Antibody Fv variants against a winged helix-turn-helix domain-containing protein from Eubacteriales

Target sequence: MTHHEFAVLAYLARHPGWVFSASQIYEAVWDRDGEHCGTAVASVISQIRRKLTPDTPKGGYIRTVLGSGYKFESVI

Starting Fv, numbered sequentially along each chain: VH: QVQLVQSGAEVKKPGASVKVSCKASGYTLDVFIEHWVRQAPGQGLEYMGWILSLLAMTNYAQKFQGRVTMTRDTSISTVYMEVRRLRSDDTAVYYCATMQQGLRVWGQGTLVTVSS VL: DIVMTQSPSSLSASVGDRVTITCRASQNIGIMLHWYQHEPGKAPKLLIYAANNLAGGVTSRFSGSGSGTDFTLTISTLQPEDFATYYCLQGKGITDTFGGGTKVDIK

Folding the sequences together gives this model.
């Protein structure tokens, strides 16, 4: 697991059920302005999902909340 | 119901190590973060670090880097916290805690006494 | 680590008083601030999570407010069972940090 993958997973998992926008995740983990951050965050989220639940459609523990962002689901 | 049950009190000499267990029930250990907090006599609450059992991911407060190790055994739903090179100022009650939306569920505490 | 400055460190009040306790964070933590009640010999008890949400089973005499760096815990009508030490905890950083605590003594 890469440094950014670890940091994104830890950020989400420490706040289960909270929805974070891509810009909120980027600013928290990359420690800089989140402008145009959507691709970077989505790529990292995709890698985390593949490593945690490769057989689960739509990412298992990390859920996309359409129009809002991502959350960690502690109950699957 | 969610429960955390900790191992019993320990008395240690300076320089030794202590390993406190925290057994979880009523939830899946893998997907929750367990936090460790201590309180020395006459002091406030002090955050030590956390473990996510899913990948054995850990992070420690800077004060404890290099002296504390957190591990888990998911087959018995248990997390462990070890403090090495104990000093007298490590005398404290140690708590594990978990659950979403703050630290809602706490273990009963484990008194660790470090004395010569 | 994010530093939490809690004040006052102690106070004395009478049953029925309104009590306020504050925490200030060293950086913006949004609403990722929790409040705990702690009595000697017991585990801490969560009162308020995410700045202003009452935890399950907690009396509505407790309330929280604030965002960013400045947060307040309020006990609207102090009761004898509220004699305890209160702590804030920030959850924004990679590790959490407690405030220094506020001991509430009943006159």

All structures and binding effects described here, however plausible, are computed rather than measured.

1. VH L52G/L55I with VL D96E is predicted to bind worse than the starting design. In CDR-H2, glycine gives up the packing on target L9, and isoleucine trades target M1 and L52 for L9 and A10 as the pose shifts. In CDR-L3, the longer glutamate loses the salt bridge to target R14, suggesting that reach matters as well as charge. The starting design remains the running best.

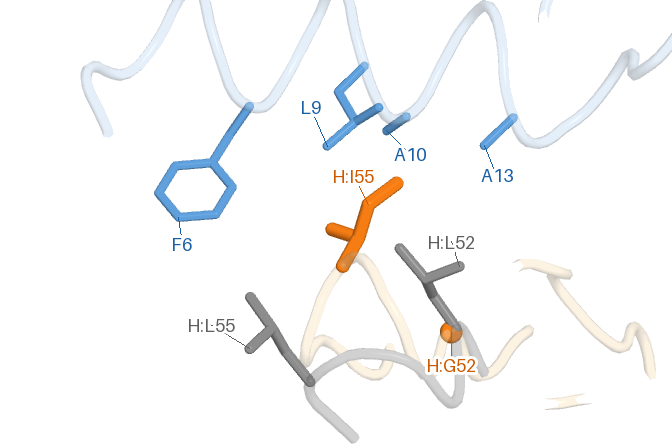
VH L55I/L52G near target F6, L9, A10 and A13, with the old binder laid onto the new pose (old side chains gray, new orange, target blue). Here and below, any dashes link polar atoms that lie close in one sampled model; only those that persist from model to model count as bonds in the text.

2. With VH V31G/G102F and VL I94V, predicted affinity increases, making this the running best. In CDR-H1, valine's packing on target Y61 and S74 gives way to a backbone hydrogen bond to S74, and VH F32 gains target V75. Glycine may let the loop settle closer. VH F102 in CDR-H3 has no stable contact, and VL V94 in CDR-L3 loses its backbone bond to target R14.

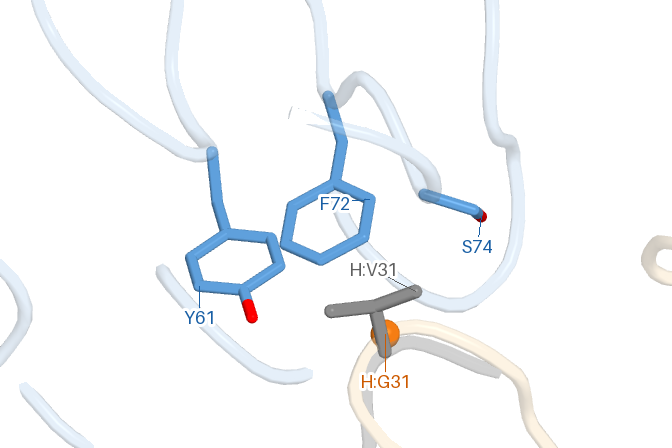
VH V31G beside target Y61, F72 and S74.

3. VH F32H/L55Y with VL M32Y is predicted to be severely damaging and is dropped. The more polar histidine loses target V75. Both tyrosines keep their predecessors' partners, in CDR-L1's case target H15, W18 and F20, and VH Y55 adds a hydrogen bond to the target K51 backbone. These contacts hardly explain so large a decline.

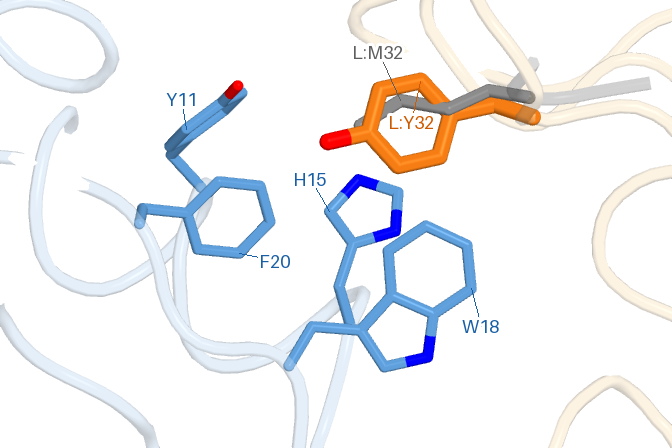
VL M32Y among target Y11, H15, W18 and F20.

4. Predicted affinity falls sharply for VH L54W with VL G91D/G93K, so none is kept. In CDR-H2, tryptophan adds target F72 to the packing on L52 and Y61. In CDR-L3, aspartate hydrogen-bonds to target H15, while lysine bonds to the target A28 backbone and pairs with D31. Only VH M57's contact with target A10 disappears, so crowding or the cost of burying charges may outweigh the gains.

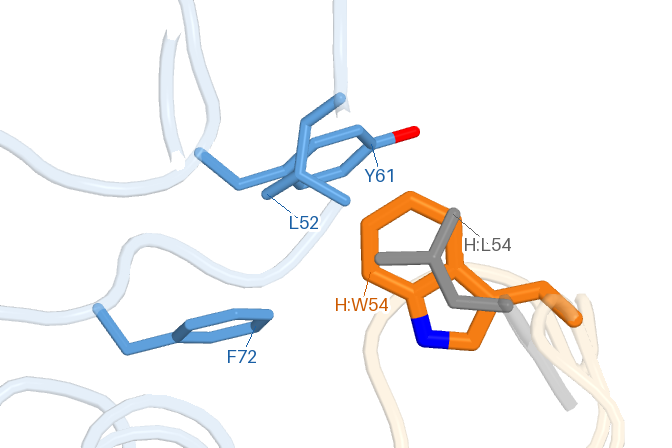
VH L54W against target L52, Y61 and F72.

5. VH G31R/L52H/L54K with VL T95N is predicted to destabilize the complex strongly and is set aside. Arginine loses the backbone bond to target S74, and VH F32 leaves S74 and V75. Histidine moves from target A13 to F72, lysine loses target L52, and asparagine still only grazes target R14. Polar side chains probably suit the hydrophobic surface under CDR-H2 poorly.

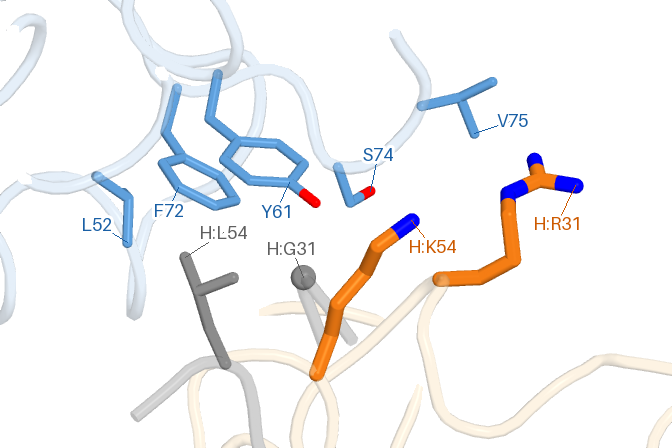
VH L54K/G31R near target L52, Y61, F72, S74 and V75.

6. The variant VH G31D/F102H with VL D96E is predicted to bind far worse, leaving the running best in place. Aspartate hydrogen-bonds to target Y61 and S74, and histidine reaches target W18, but VH F32 loses target V75. VL E96 again fails to pair with target R14, a plausible shared cause with variant 1.

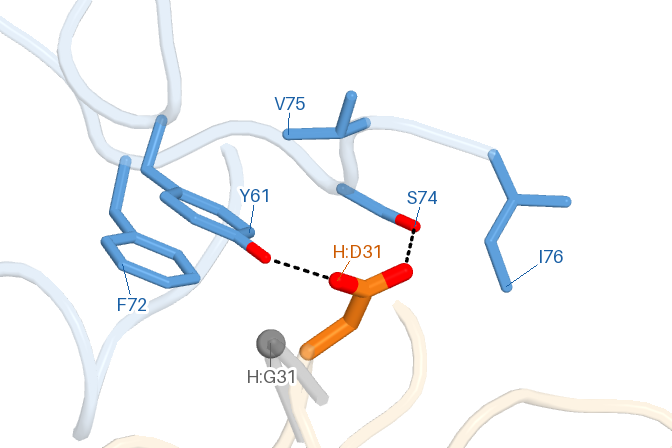
VH G31D beside target Y61, F72, S74, V75 and I76.

7. Predicted affinity decreases with VH D30F/M57Y/F102D, which is not retained. In CDR-H2, tyrosine keeps target F6 and A10 but misses L9, perhaps because a rigid ring follows the helix less well than methionine. Neither VH F30 nor D102 finds a firm partner, and CDR-H1 loses its bond to target S74 and its packing on V75.

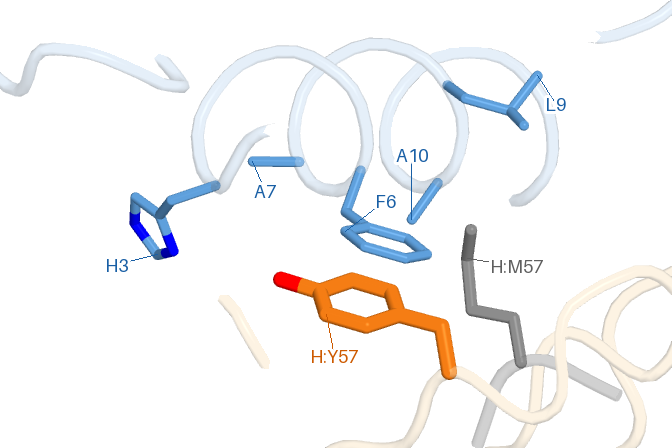
VH M57Y near target H3, F6, A7, L9 and A10.

8. VH I33P/L55F/Q100E with VL G93E is predicted to be very damaging and is discarded. Phenylalanine spreads over target L9, L52, Y61 and F72, and VL E93 keeps the backbone bond to target R14. However, VH E100 leaves target P16, proline loses target A13, and CDR-H1 releases target S74 and V75. Proline may be distorting that loop.

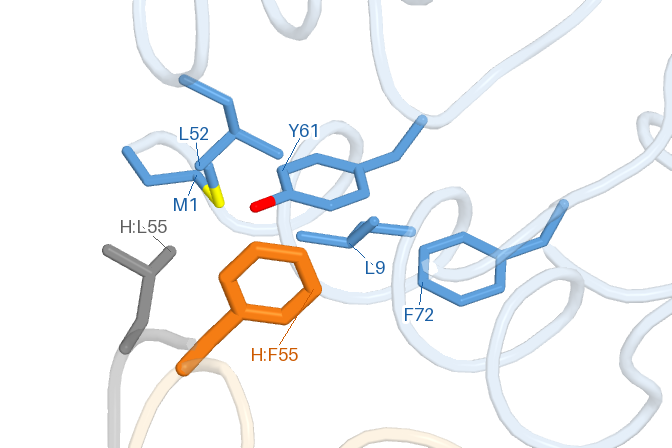
VH L55F among target M1, L9, L52, Y61 and F72.

9. For VH F32L/L54Y with VL I31L/V94D, predicted affinity falls steeply, and the running best stands. Tyrosine leaves target L52 and hydrogen-bonds to the backbone of target D55 and T56. The smaller VH L32 loses target V75, VL L31 loses target W18, and VL D94 only brushes target R14. The new polar bonds seem a poor exchange for hydrophobic packing.

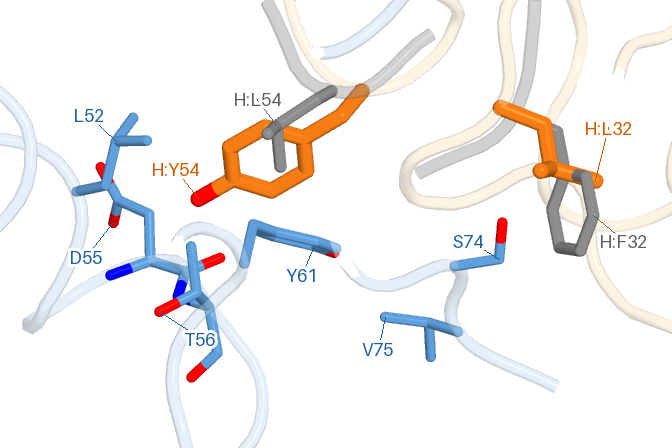
VH L54Y/F32L near target L52, D55, T56, Y61, S74 and V75.

10. VL I31M/K92Q/D96F is predicted to destabilize the complex and goes no further. Glutamine gains a hydrogen bond to target Y11, but methionine loses target W18 and VH M57 slips off target L9 and A10. Phenylalanine packs on target R14 without balancing its charge, which likely makes it a poor substitute for the salt bridge.

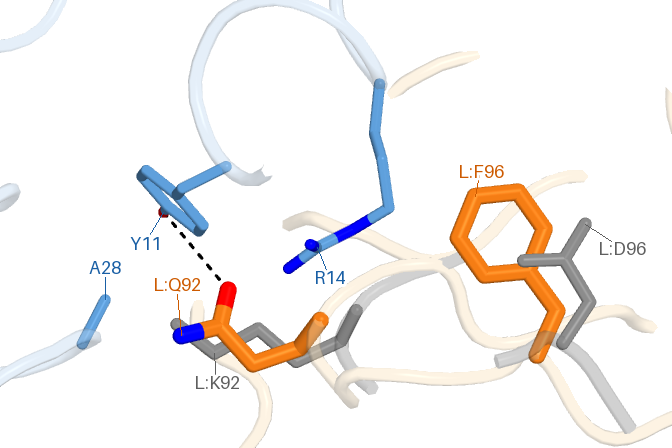
VL K92Q/D96F beside target Y11, R14 and A28.

11. VH F32L/W50E/Q101D is predicted to bind much worse and is rejected. No reliable pose emerges, so the new contacts are unknown. The changes remove the aromatic rings that lie on target S74/V75 and A10/R14, along with the glutamine bonded to target H15. Glutamate could in principle pair with target R14, but lacks tryptophan's broad packing surface.

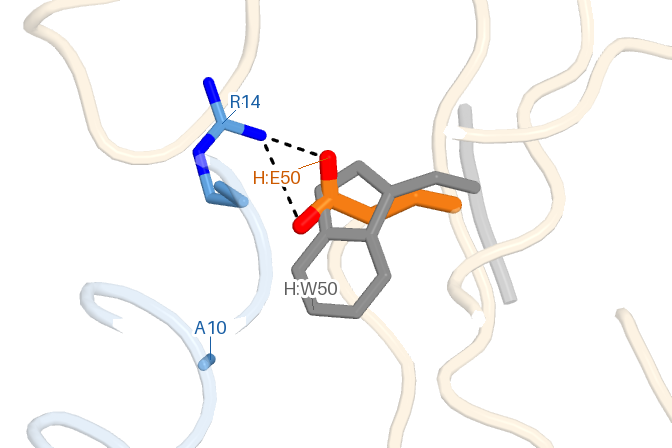
VH W50E, shown with target A10 and R14.

12. Predicted affinity decreases greatly with VH F32W/I33R/L54Q/N59G, also left behind. The model cannot place this variant with confidence. VH I33 normally packs on target A13 and R14, so arginine there might bring like charges together. Glutamine also replaces a hydrophobic partner of target L52 and Y61, though neither explanation is tested alone.

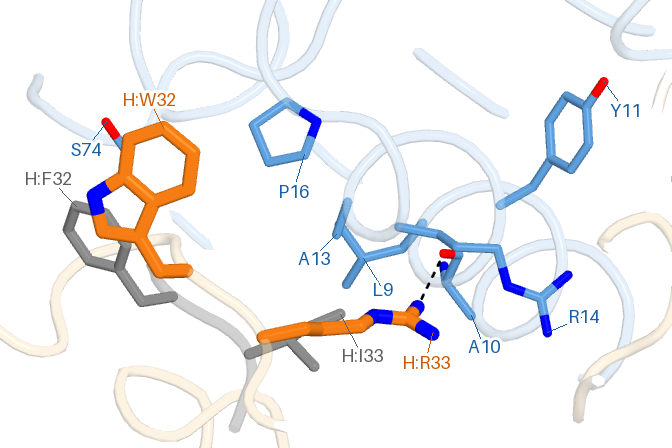
VH I33R/F32W, shown with target L9, A10, Y11, A13, R14, P16 and S74.

13. VH D30A/F32Y/Q100L/Q101D is predicted to be tolerated, with essentially no change, so the running best stays. Tyrosine preserves the packing on target S74 and V75, and alanine still just skims target Y61. In CDR-H3, leucine loosens from target P16, while aspartate moves onto it and gives up the bond to target H15. That bond appears dispensable.

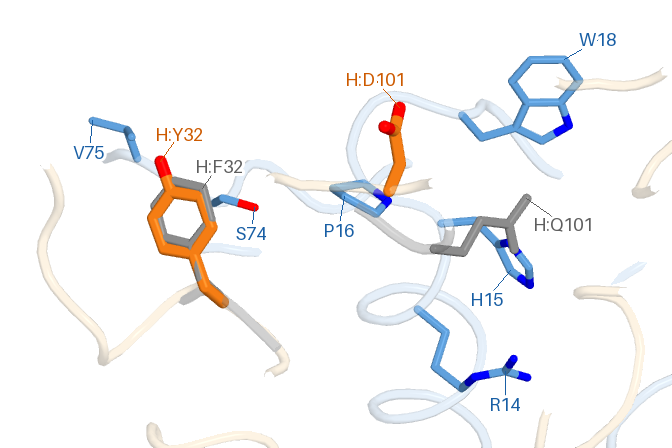
VH Q101D/F32Y near target R14, H15, P16, W18, S74 and V75.

14. VH D30A/Q101D with VL G91S/K92F is predicted to be advantageous and becomes the running best. Serine keeps the backbone bond to target R14 and adds hydrogen bonds and packing with H15, which VH D101 has vacated. Phenylalanine packs on target A28, whereas lysine only grazed Y11 and R14. Both VH changes also occur in the neutral variant 13, which points to the CDR-L3 pair without isolating either member.

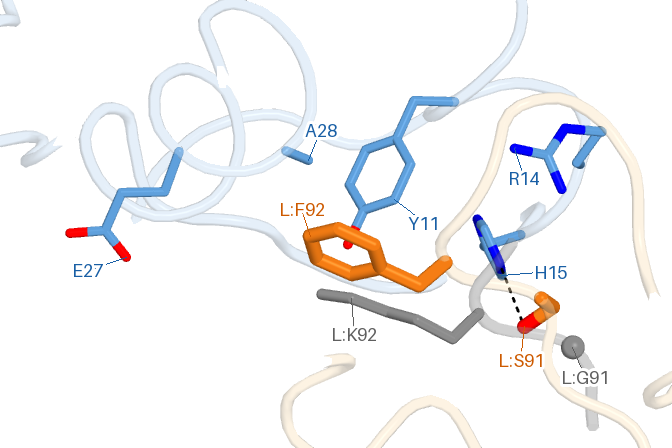
VL G91S/K92F beside target Y11, R14, H15, E27 and A28.

15. Predicted affinity rises with VH L103H and VL N52S/G93P, and all three are carried forward. Proline retains the backbone bond to target R14 and adds packing on Y11 and A28, while VL M32 and F92 also gain target Y11. It may stiffen CDR-L3 in a useful shape. The other two positions, in CDR-H3 and CDR-L2, have no lasting target contact before or after, though indirect effects remain possible.

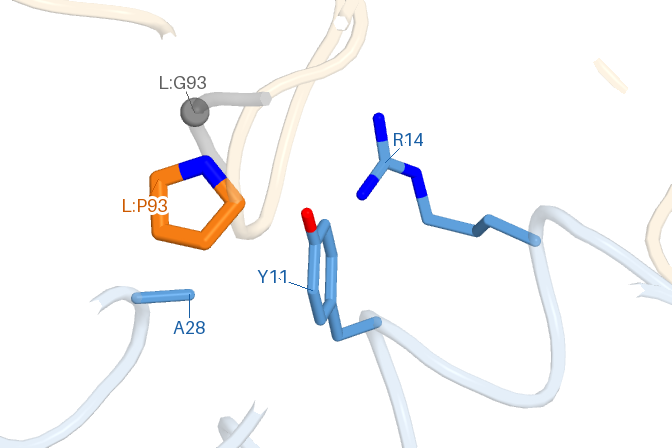
VL G93P against target Y11, R14 and A28.

16. VH L52Y with VL Y49F/F92D is predicted to destabilize the complex severely and is not adopted. Tyrosine keeps target L9 but swaps A13 for F72, and neighboring VH L54 loses target L52. The framework change at VL 49 preserves packing on target W18. Aspartate largely withdraws from target Y11 and A28, probably lacking the nonpolar surface they favor.

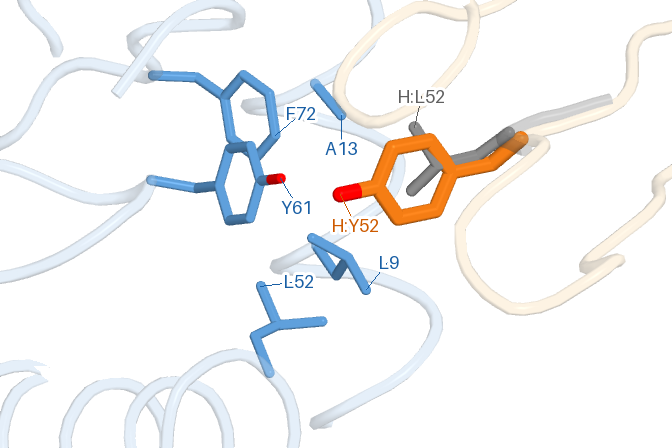
VH L52Y among target L9, A13, L52, Y61 and F72.

17. With VH F102L and VL F92D/P93L, the Fv is predicted to bind far worse, and the running best holds. VH L102 maintains the packing on target W18 that phenylalanine makes in the running best. Both new CDR-L3 residues bond to target R14 through their backbones, but neither packs on target Y11 or A28. As in variant 16, losing that packing is a likely cause.

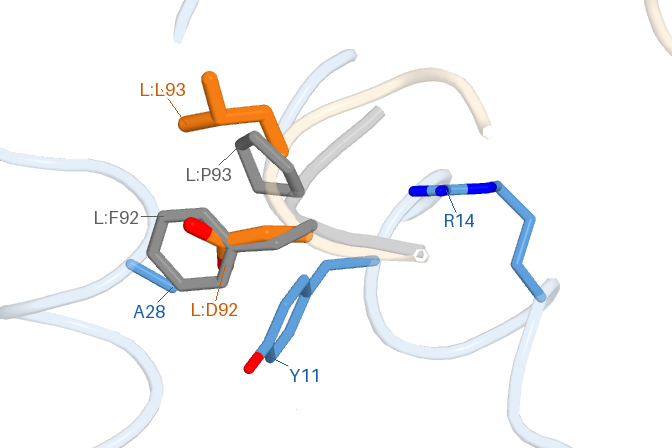
VL P93L/F92D near target Y11, R14 and A28.

The overall best is variant 15, which carries VH D30A/V31G/Q101D/G102F/L103H and VL N52S/G91S/K92F/G93P/I94V. It has a confidently modelled interface and is predicted to bind far better than the starting design.

Final sequence: VH: QVQLVQSGAEVKKPGASVKVSCKASGYTLAGFIEHWVRQAPGQGLEYMGWILSLLAMTNYAQKFQGRVTMTRDTSISTVYMEVRRLRSDDTAVYYCATMQDFHRVWGQGTLVTVSS VL: DIVMTQSPSSLSASVGDRVTITCRASQNIGIMLHWYQHEPGKAPKLLIYAASNLAGGVTSRFSGSGSGTDFTLTISTLQPEDFATYYCLQSFPVTDTFGGGTKVDIK

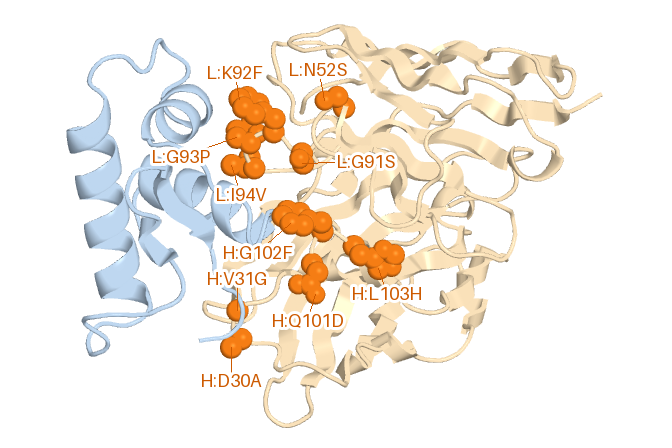
The final complex, with the target pale blue, the binder pale orange and side chains that differ from the start as orange spheres.

The predictions favor a binder built around target R14, with a salt bridge from VL D96, backbone hydrogen bonds from CDR-L3, and packing from VH I33 and W50. Nearby, they favor a small hydrogen-bonding serine at VL 91 for target H15, and nonpolar VL F92 and P93 for target Y11 and A28. VL M32, H34, Y49 and A50, with VH F102, cover target W18.

Along the target surface formed by F6, L9, A10, A13, L52 and Y61, they favor leucine at VH 52, 54 and 55 and methionine at VH 57. Target S74 and V75 are best served by glycine at VH 31 and phenylalanine or tyrosine at VH 32.

The predictions argue against replacing VL D96, even with glutamate, against aspartate at VL 92, and against aromatic or polar replacements for the CDR-H2 leucines. Added contacts alone are an unreliable guide. Because every variant combines several changes, these preferences for individual positions remain inferences.